# A nanobody interface on the acetyltransferase RimI from Saccharopolyspora

## The target and its site

The target is RimI from Saccharopolyspora, the enzyme that acetylates ribosomal protein S18; the sequence used may be one domain of it. The binder is a nanobody of 125 residues, numbered sequentially along the chain rather than by an antibody scheme.

Target sequence: MSGRVERLTVADAGEVLTLQRAAYVTEAQAHDDVRLPPLLQTLDDVRADLARPSCLAWGCREAGRLVASVRVELHGATAELGRLMVAPDRQGHGLGTGMLLHAERNLPAQVEAIELFTGEHSTANLRLYRSMGYVETHRSPAGHYELIHFRKGLR

Starting nanobody sequence: EVQLVESGGGLVQPGGSLRLSCAASGVIDNIKLMGWFRQAPGKGREFVATHYAKGFGGRTNYADSVKGRFTISRDNAGNSVYLQMNSLRAEDTAVYYCLFTTRSYYSESDPYNYWGQGTQVTVSS

Co-folded model of the target and the binder:
Amino acid sequence: MSGRVERLTVADAGEVLTLQRAAYVTEAQAHDDVRLPPLLQTLDDVRADLARPSCLAWGCREAGRLVASVRVELHGATAELGRLMVAPDRQGHGLGTGMLLHAERNLPAQVEAIELFTGEHSTANLRLYRSMGYVETHRSPAGHYELIHFRKGLR
Amino acid sequence: EVQLVESGGGLVQPGGSLRLSCAASGVIDNIKLMGWFRQAPGKGREFVATHYAKGFGGRTNYADSVKGRFTISRDNAGNSVYLQMNSLRAEDTAVYYCLFTTRSYYSESDPYNYWGQGTQVTVSS
């Protein structure tokens, strides 16, 4: 799995946007919310994300197609993990777990913890994070539903 | 030292309107989220509205108690955030605080939060 995972750059932004738009439909349906930030970003917005030195992005390709990705934004000793994405036709095959593990193992040495959040109705993501040792820290409002926030210490 | 400065608070009658403004005194790199919170006497700080920066989708969120009455907006440069408050009610009386953060979410104690000093809104007949 790790042999197929590669670091993504600005050159990958088009495929990242395409994957982002496709993968977040599941979240939009689960929350009855089509205005999730990942669905509202433009190509230029994704380019800006991938160009930031504090942003680390990885992806997995199958037959040349980007089928999974994860993104991390560095804030000192804490990494904010997000955009954990799997193409709809490739979901349910462990790619999300593989991307999360890859990110955890490839953070800069100064990073001591990972923080992330997901919607309260994202049952698969909630199960994944809890099974991987992430602990709920708080909730925040997102309109008619809540975001559930998690933290995992790495050291 | 960058500071957030709120303005536009005051005394208003029920049913009236106010527009709050919040501006950063300098540049804060990579602001992802802006918002308004309020605190009534003897209560904790309460979410009112948030606005993601343009580069992060520009999504807005509102507390149920203010939906349809309040509108959050921002300038194109991302240095200012506004709260248009219409159809004000007595329960809207509070100190209103603006928030800027480089995080994708709000957390009360986060060291990447920039808070204003607050502006008083009083709705009274």
């Amino acid at each position: 799995m790790s042999g197929r995972v590669e670091r993504l750059t600005v050159a990958d932004a088009g495929e990242v946007l395409t994957l982002q738009r496709a993968a977040y439909v599941t979240e939009a349906q689960a929350h009855d919310d089509v205005r999730l930030p990942p669905l509202l970003q433009t190509l230029d917005d994704v380019r800006a994300d991938l160009a930031r030195p504090s942003c680390l992005a990885w992806g997995c390709r199958e037959a040349g197609r980007l089928v999974a990705s994860v993104r991390v934004e560095l804030h000192g000793a804490t990494a904010e993990l997000g955009r954990l994405m799997v193409a709809p036709d490739r979901q349910g095959h462990g790619l999300g777990t593989g991307m999360l593990l890859h990110a955890e193992r490839n953070l800069p040495a100064q990073v001591e913890a990972i923080e992330l959040f997901t919607g309260e109705h994202s049952t698969a993501n909630l199960r994944l994070y809890r099974s991987m040792g992430y602990v709920e820290t708080h909730r925040s409002p997102a309109g008619h539903y809540e975001l559930i926030h998690f933290r995992k210490g790495l050291r | 030292e960058v500071q957030l400065v709120e303005s536009g608070g005051g005394l208003v009658q029920p049913g009236g309107s106010l527009r709050l403004s919040c501006a950063a005194s300098g540049v804060i790199d990579n602001i992802k989220l802006m918002g308004w919170f309020r605190q009534a006497p003897g209560k904790g700080r309460e979410f009112v509205a948030t606005h993601y920066a343009k580069g992060f989708g520009g999504r807005t969120n509102y507390a149920d108690s203010v939906k349809g009455r309040f509108t959050i907006s921002r300038d194109n440069a991302g240095n200012s955030v506004y709260l248009q408050m219409n159809s004000l009610r007595a329960e809207d009386t509070a100190v209103y605080y603006c928030l800027f953060t480089t995080r994708s979410y709000y957390s009360e104690s986060d060291p990447y939060n920039y808070w204003g000093q607050g502006t008083q809104v009083t709705v009274s007949s």

The site combined a greasy patch with a strongly charged one. On the target, P37 and L40 lay in helices, with D33, R35 and R52 in nearby loops. Strands supplied E73, H75, E80, E115, F117, H138 and H149, while P141 and A142 sat at one edge.

The starting nanobody met this surface with all three loops. In CDR2, its Y52 lay against target P37, its R59 formed a salt bridge with target D33, and the backbone of its G55 hydrogen-bonded to target Q41. In CDR3, its R103 formed salt bridges with target E80 and E115, and its Y105 sat among F117, H138 and H149. Two binder residues faced like charge: K32 in CDR1 was close to target R52, and D110 in CDR3 was close to target E115.

Structures and outcomes alike were computed from models and predicted interface scores; nothing here has been measured in the laboratory.

## CDR3 beside H75

The first candidate carried Y112N, near the end of CDR3. It was predicted to improve binding and became the parent sequence. Y112 had rested against target H75 and hydrogen-bonded to its backbone; N112 kept only the packing. Elsewhere, binder K32 gained contact and a salt bridge with target E73, while the backbone of binder T102 lost its hydrogen bond to H75. With losses as well as gains, the contacts do not settle the matter, but a smaller side chain that is still polar may suit the place beside H75.

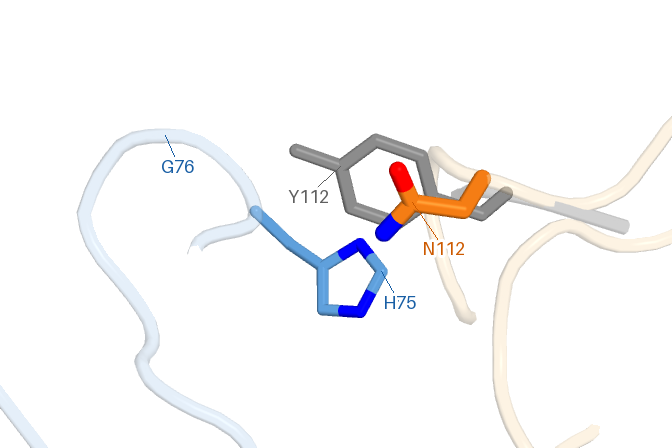
Close-up of Y112N beside target residues H75 and G76, with the old side chain in gray, the new one in orange and the target's residues in blue. In every panel, a dashed line is a polar contact in that particular model; the discussion ignores those that don't recur across predictions.

## The CDR2 tip and the middle of CDR3

The next candidate tested F56L in CDR2. Predicted affinity was essentially unchanged, and the parent sequence stayed as it was. F56 had made only light contact with target P37, Q41, D49 and R52, and L56 touched P37, L40, Q41 and R83 just as lightly. Exchanging one nonpolar side chain for another probably mattered little while neither was firmly engaged.

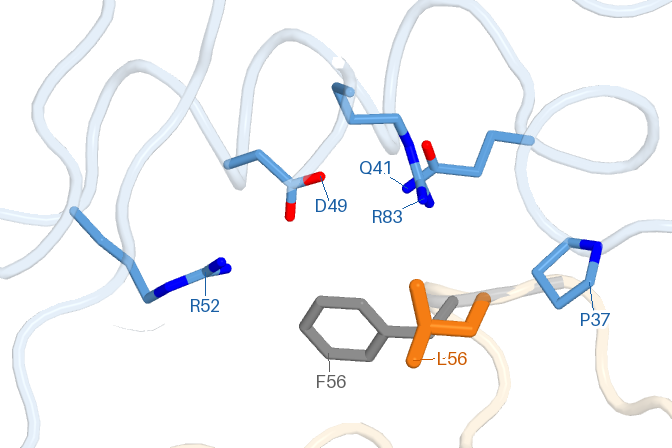
Close-up of F56L near target residues P37, Q41, D49, R52 and R83.

Y105H came next, in the middle of CDR3. The modelled interface scored about level with the parent sequence, so the replacement was not carried forward. Y105 had hydrogen-bonded to target E115 and rested against F117, H138 and H149; H105 kept only H149. Binder K32 also lost its packing against target E73. These losses would suggest a decline, and the contacts do not explain why none was predicted.

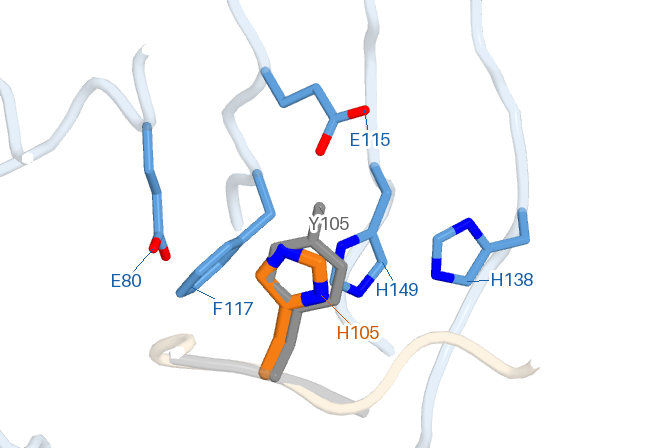
Close-up of Y105H near target residues E80, E115, F117, H138 and H149.

At the neighboring position, the candidate was Y106F, which removes only a hydroxyl group. It left predicted binding about the same, and Y106 was retained. Y106 had brushed target H138, and F106 had no lasting contact with the target at all, so there was probably little here to lose. Binder K32 let go of target E73 in this model, salt bridge included, which hints that this pairing counted for little in the prediction.

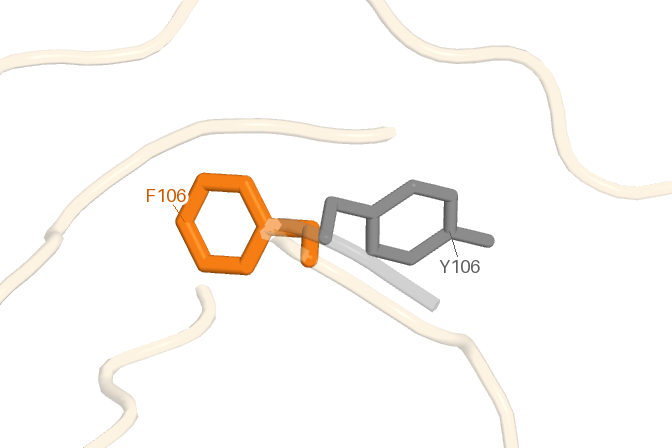
Close-up of Y106F, with no target residue close enough to be drawn.

Two CDR3 replacements were then combined, S104R and S107N. Together they were predicted to impair binding, and the parent sequence was kept. S104 had hydrogen-bonded to target E80 through both backbone and side chain, and had rested against F117. R104 kept the backbone bond and the F117 contact, formed a salt bridge with E80 and hydrogen-bonded to the backbone of L81, though it also came close to the like-charged R83. N107 merely grazed target H138, where S107 had no stable partner. On paper the arginine gained more than it lost, so the contacts do not account for the decline, and the pair cannot be separated here.

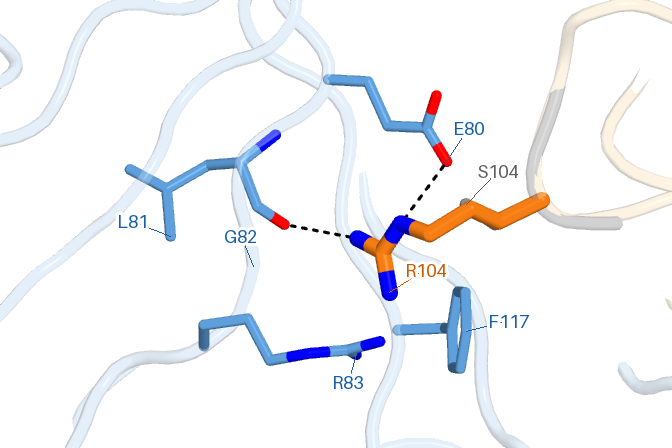
Close-up of S104R near target residues E80, L81, G82, R83 and F117.

## CDR1 and the contact with P37

Attention moved to CDR1 with N30F. Predicted affinity neither rose nor fell appreciably, and N30 stayed. Both the old and the new side chain lay against target R52. The similar contact may be why a polar residue and an aromatic one came out level.

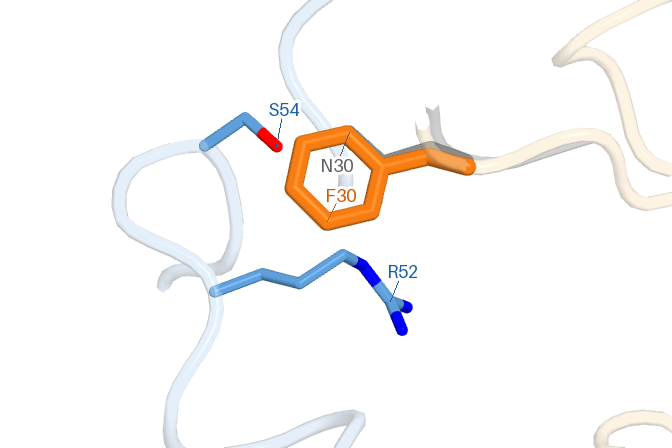
Close-up of N30F near target residues R52 and S54.

In CDR2, Y52E replaced an aromatic side chain with an acidic one. The modelled interface deteriorated sharply, and the candidate was dropped. Y52 had rested against target P37, which E52 only grazed. Some contacts appeared: binder N30 hydrogen-bonded to target R52, F56 reached P37, and N61 hydrogen-bonded to the backbone of G143. Others vanished: K32 from E73, F47 from P141, and the hydrogen bond from R59 to the backbone of R35. A charged group is probably a poor substitute for an aromatic ring against a nonpolar proline.

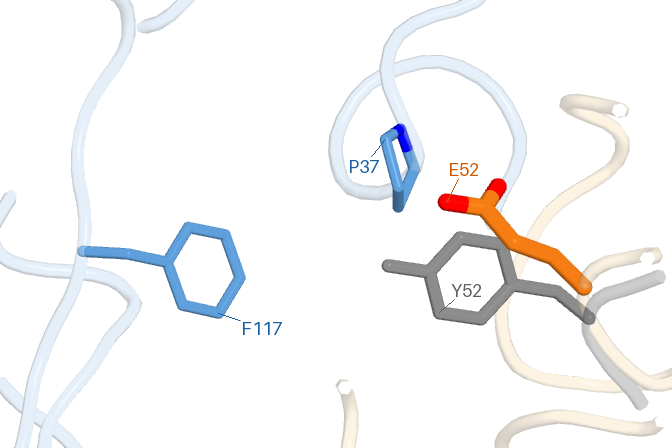
Close-up of Y52E near target residues P37 and F117.

G57E followed in the same loop. It was predicted to impair binding severely, and G57 was kept. The glycine had made slight contact with target P37, L40 and Q41. With glutamate in its place, the modelling gave no dependable placement of the nanobody, so there are no new contacts to interpret. A likely reason is size: glycine has no side chain, and the space beside the helix may not admit a long, charged one.

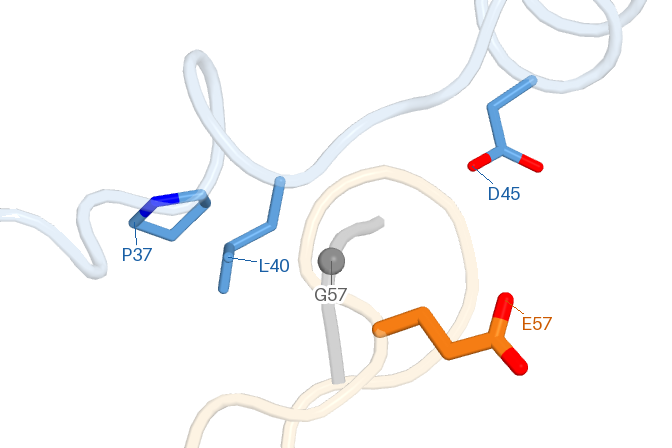
Close-up of G57E, with the variant laid onto the earlier design's pose, near target residues P37, L40 and D45.

One candidate changed both loops at once, with N30D in CDR1 and Y52V in CDR2. Predicted affinity fell steeply, and neither replacement was kept. In the parent sequence, N30 lay against target R52 and Y52 against target P37; the variant could not be placed reliably on the target. An acid near R52 might have looked attractive for its opposite charge. Losing the aromatic ring at 52 is a plausible cause, but this pair alone cannot prove it.

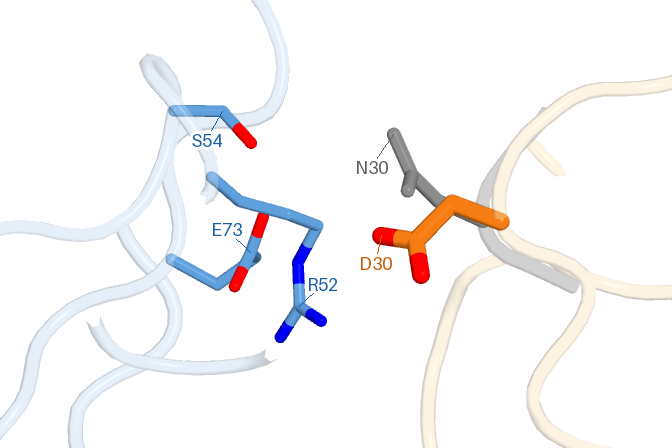
Close-up of N30D, with the variant laid onto the earlier design's pose, near target residues R52, S54 and E73.

Y52I then tested position 52 by itself. The replacement was predicted to impair binding, by a plain margin rather than a drastic one, and Y52 remained. I52 had no lasting contact with the target, whereas Y52 had covered P37. The side chain of binder T102 gained a hydrogen bond to target H75, evidently without making up the difference. Isoleucine is nonpolar but smaller and not aromatic, which suggests that greasiness alone does not meet the need at P37.

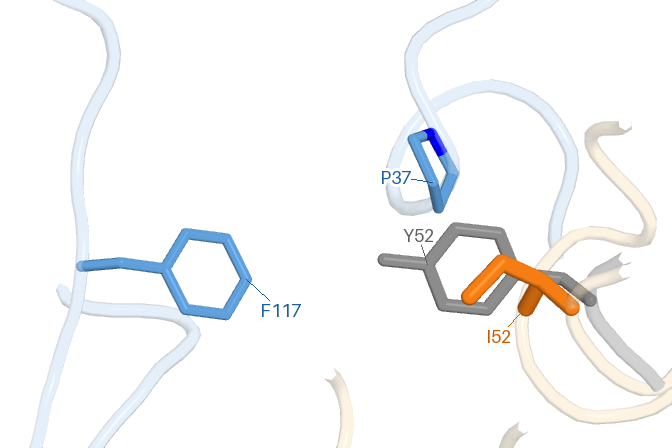
Close-up of Y52I near target residues P37 and F117.

## CDR3 against the strands

The following candidate joined S104R to Y105E. The modelled interface improved, and both replacements entered the parent sequence. R104 made the same contacts as in its earlier appearance: a salt bridge with target E80, a hydrogen bond to the backbone of L81, packing against F117, and the same awkward closeness to R83. E105 gave up the tyrosine's hydrogen bond to E115 and its contact with H138, but rested against F117, L147 and H149. Binder K32 gained a salt bridge with E80, the backbone of Y106 hydrogen-bonded to H138, and N30 left R52. The opposite charges of R104 and E80 may have helped, but the same bridge was present in the weaker pairing with S107N, so the gain belongs to the combination.

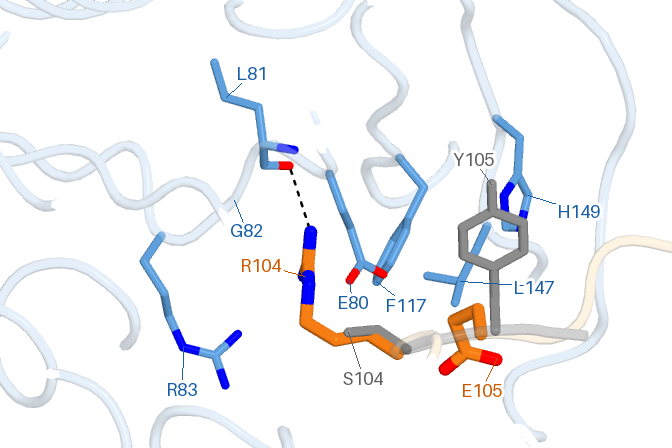
Close-up of S104R and Y105E near target residues E80, L81, G82, R83, F117, L147 and H149.

Position 112 was revisited with N112L. This was predicted to impair binding, and the asparagine stayed. L112 still lay against target H75, so the direct contact looked much the same, while binder K32 lost its salt bridge with target E80. The result fits the idea that a polar side chain is better suited to this spot than a greasy one.

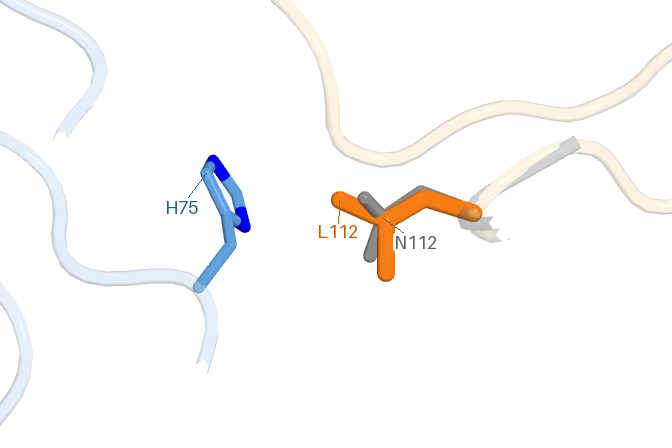
Close-up of N112L beside target residue H75.

## The basic residues and the CDR2 glycine

K32A in CDR1 and R59Q in CDR2 were introduced together, removing two positive charges. Predicted affinity fell heavily, and the parent sequence was unchanged. K32 had sat near the like-charged R52 of the target while touching E73 and bridging to E80; A32 had no steady partner. R59 had bridged to target D33, hydrogen-bonded to the backbone of R35 and A142, and rested against P37, whereas Q59 merely lay against R35 and P37. Binder N30 regained R52 and T102 hydrogen-bonded to H75, but R104 now came close to R52. Loss of the charge facing D33 is a reasonable suspect, though the two replacements were not tested apart.

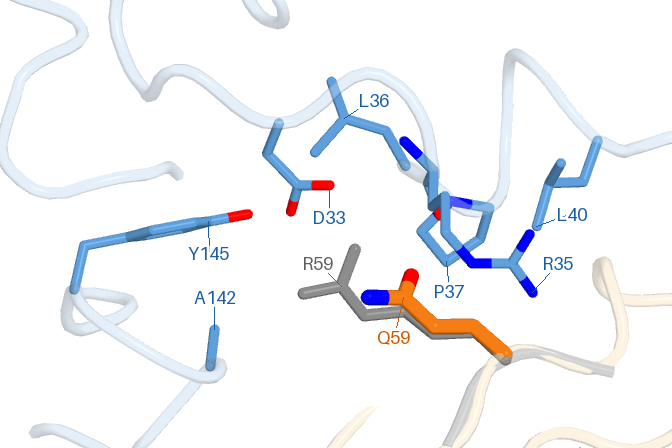
Close-up of R59Q near target residues D33, R35, L36, P37, L40, A142 and Y145.

G55D and E105K formed the next candidate. Binding was predicted to be greatly impaired, and both original residues were kept. The backbone of G55 had hydrogen-bonded to target Q41, and E105 had rested against F117, L147 and H149. No trustworthy arrangement emerged for the variant, so it is unclear which contacts failed. Adding a side chain at 55 and reversing the charge at 105 are both plausible causes, and neither can be singled out.

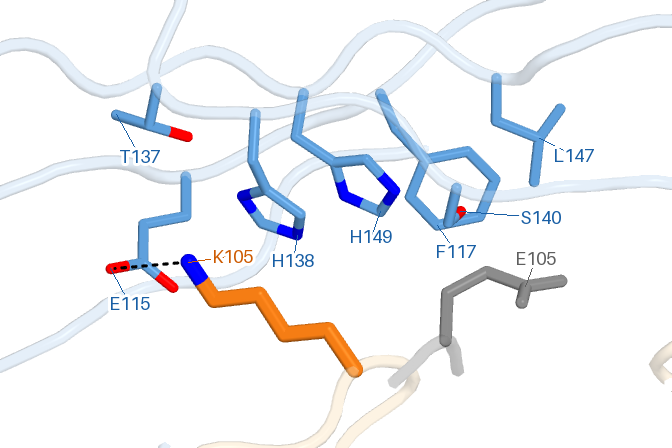
Close-up of E105K near target residues E115, F117, T137, H138, S140, L147 and H149.

## Position 56 alongside CDR3

F56L returned, now in a parent sequence containing R104 and E105. This time it was predicted to improve binding, and L56 was carried forward. F56 had lain against target R52, while L56 rested against P37. Binder Y106 also gained contact with target S140, and K32 lost its salt bridge with E80. A nonpolar leucine against a nonpolar proline is a sensible match, but the level result earlier shows that its value depended on the rest of the interface.

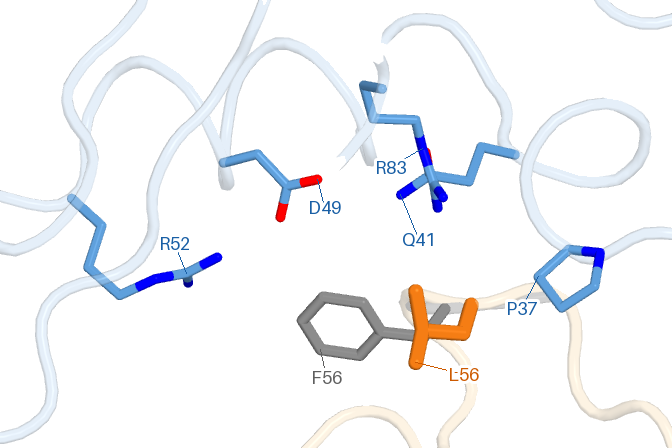
Close-up of F56L in the later parent sequence, near target residues P37, Q41, D49, R52 and R83.

The next candidate restored two earlier residues through L56F and E105Y, leaving R104 in place. The modelled interface deteriorated markedly, and L56 and E105 were retained. F56 went back to R52, and Y105 recovered its hydrogen bond to E115 and its packing against F117, H138 and H149. Binder K32 regained E73, salt bridge included, while Y106 lost S140. Since F56 had just proved the weaker choice in this setting, it probably explains part of the fall; the size of the drop hints that R104 was also better served by E105 than by Y105.

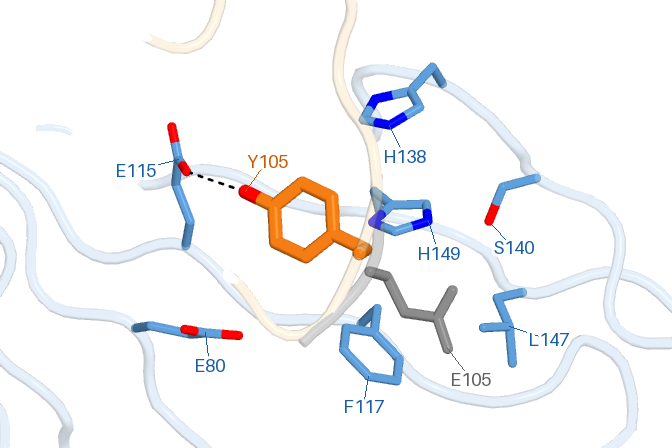
Close-up of E105Y near target residues E80, E115, F117, H138, S140, L147 and H149.

L56F was also paired with T102N in CDR3. Together they were predicted to impair binding severely, and the parent sequence stood. F56 again lay against target R52 instead of P37. N102 rested against H75, which T102 had only skimmed, N30 hydrogen-bonded to R52, and K32 bridged to both E73 and E80. Returning to F56 probably cost something, but the contacts do not explain so large a fall, which came despite several additions.

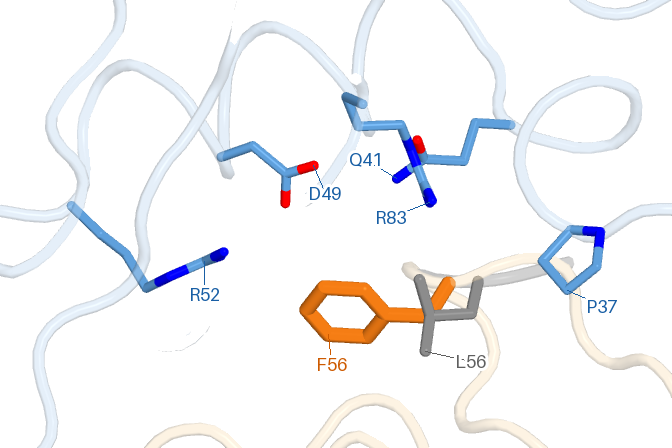
Close-up of L56F near target residues P37, Q41, D49, R52 and R83.

## The complete interface

The best design overall was the parent sequence that emerged from the second test of F56L. It carried F56L, S104R, Y105E and Y112N, and was predicted to bind far better than the starting nanobody.

Final nanobody sequence: EVQLVESGGGLVQPGGSLRLSCAASGVIDNIKLMGWFRQAPGKGREFVATHYAKGLGGRTNYADSVKGRFTISRDNAGNSVYLQMNSLRAEDTAVYYCLFTTRREYSESDPNNYWGQGTQVTVSS

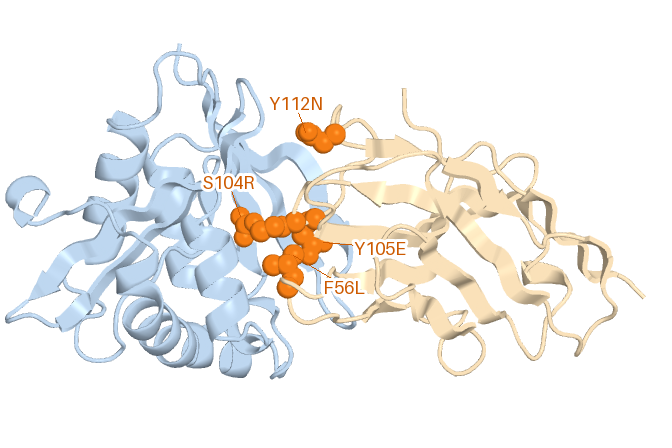
The whole final complex, with the target in pale blue, the binder in pale orange and the side chains that differ from the start shown as orange spheres.

## What this target wants from a binder

The predictions favor a binder that covers P37 with nonpolar surface and answers the target's acidic residues with arginines. Y52 was the clearest requirement: glutamate and isoleucine each weakened the prediction alone, and valine did so in a pair. Leucine at 56 complemented it, but only once R104 and E105 were present.

Arginine suits position 59, facing D33, and position 103, between E80 and E115. The evidence at 59 comes from a double replacement, and R103 was never varied. R104 and E105 are best treated as a unit, because R104 accompanied by Y105 appeared only in candidates that declined, each with another replacement present. Beside H75, a small polar asparagine at 112 was preferred to tyrosine or leucine.

G57 should be left without a side chain, and G55 probably should be too, although aspartate there was tried only alongside E105K. Positions 30 and 106 tolerated the single changes N30F and Y106F in an earlier parent sequence, so they offer some freedom. K32 near R52 and D110 near E115 remain questionable like-charge neighbors, and neither was tested alone. Above all, added contacts did not reliably bring a better prediction, so a promising new salt bridge here should be judged together with its surroundings.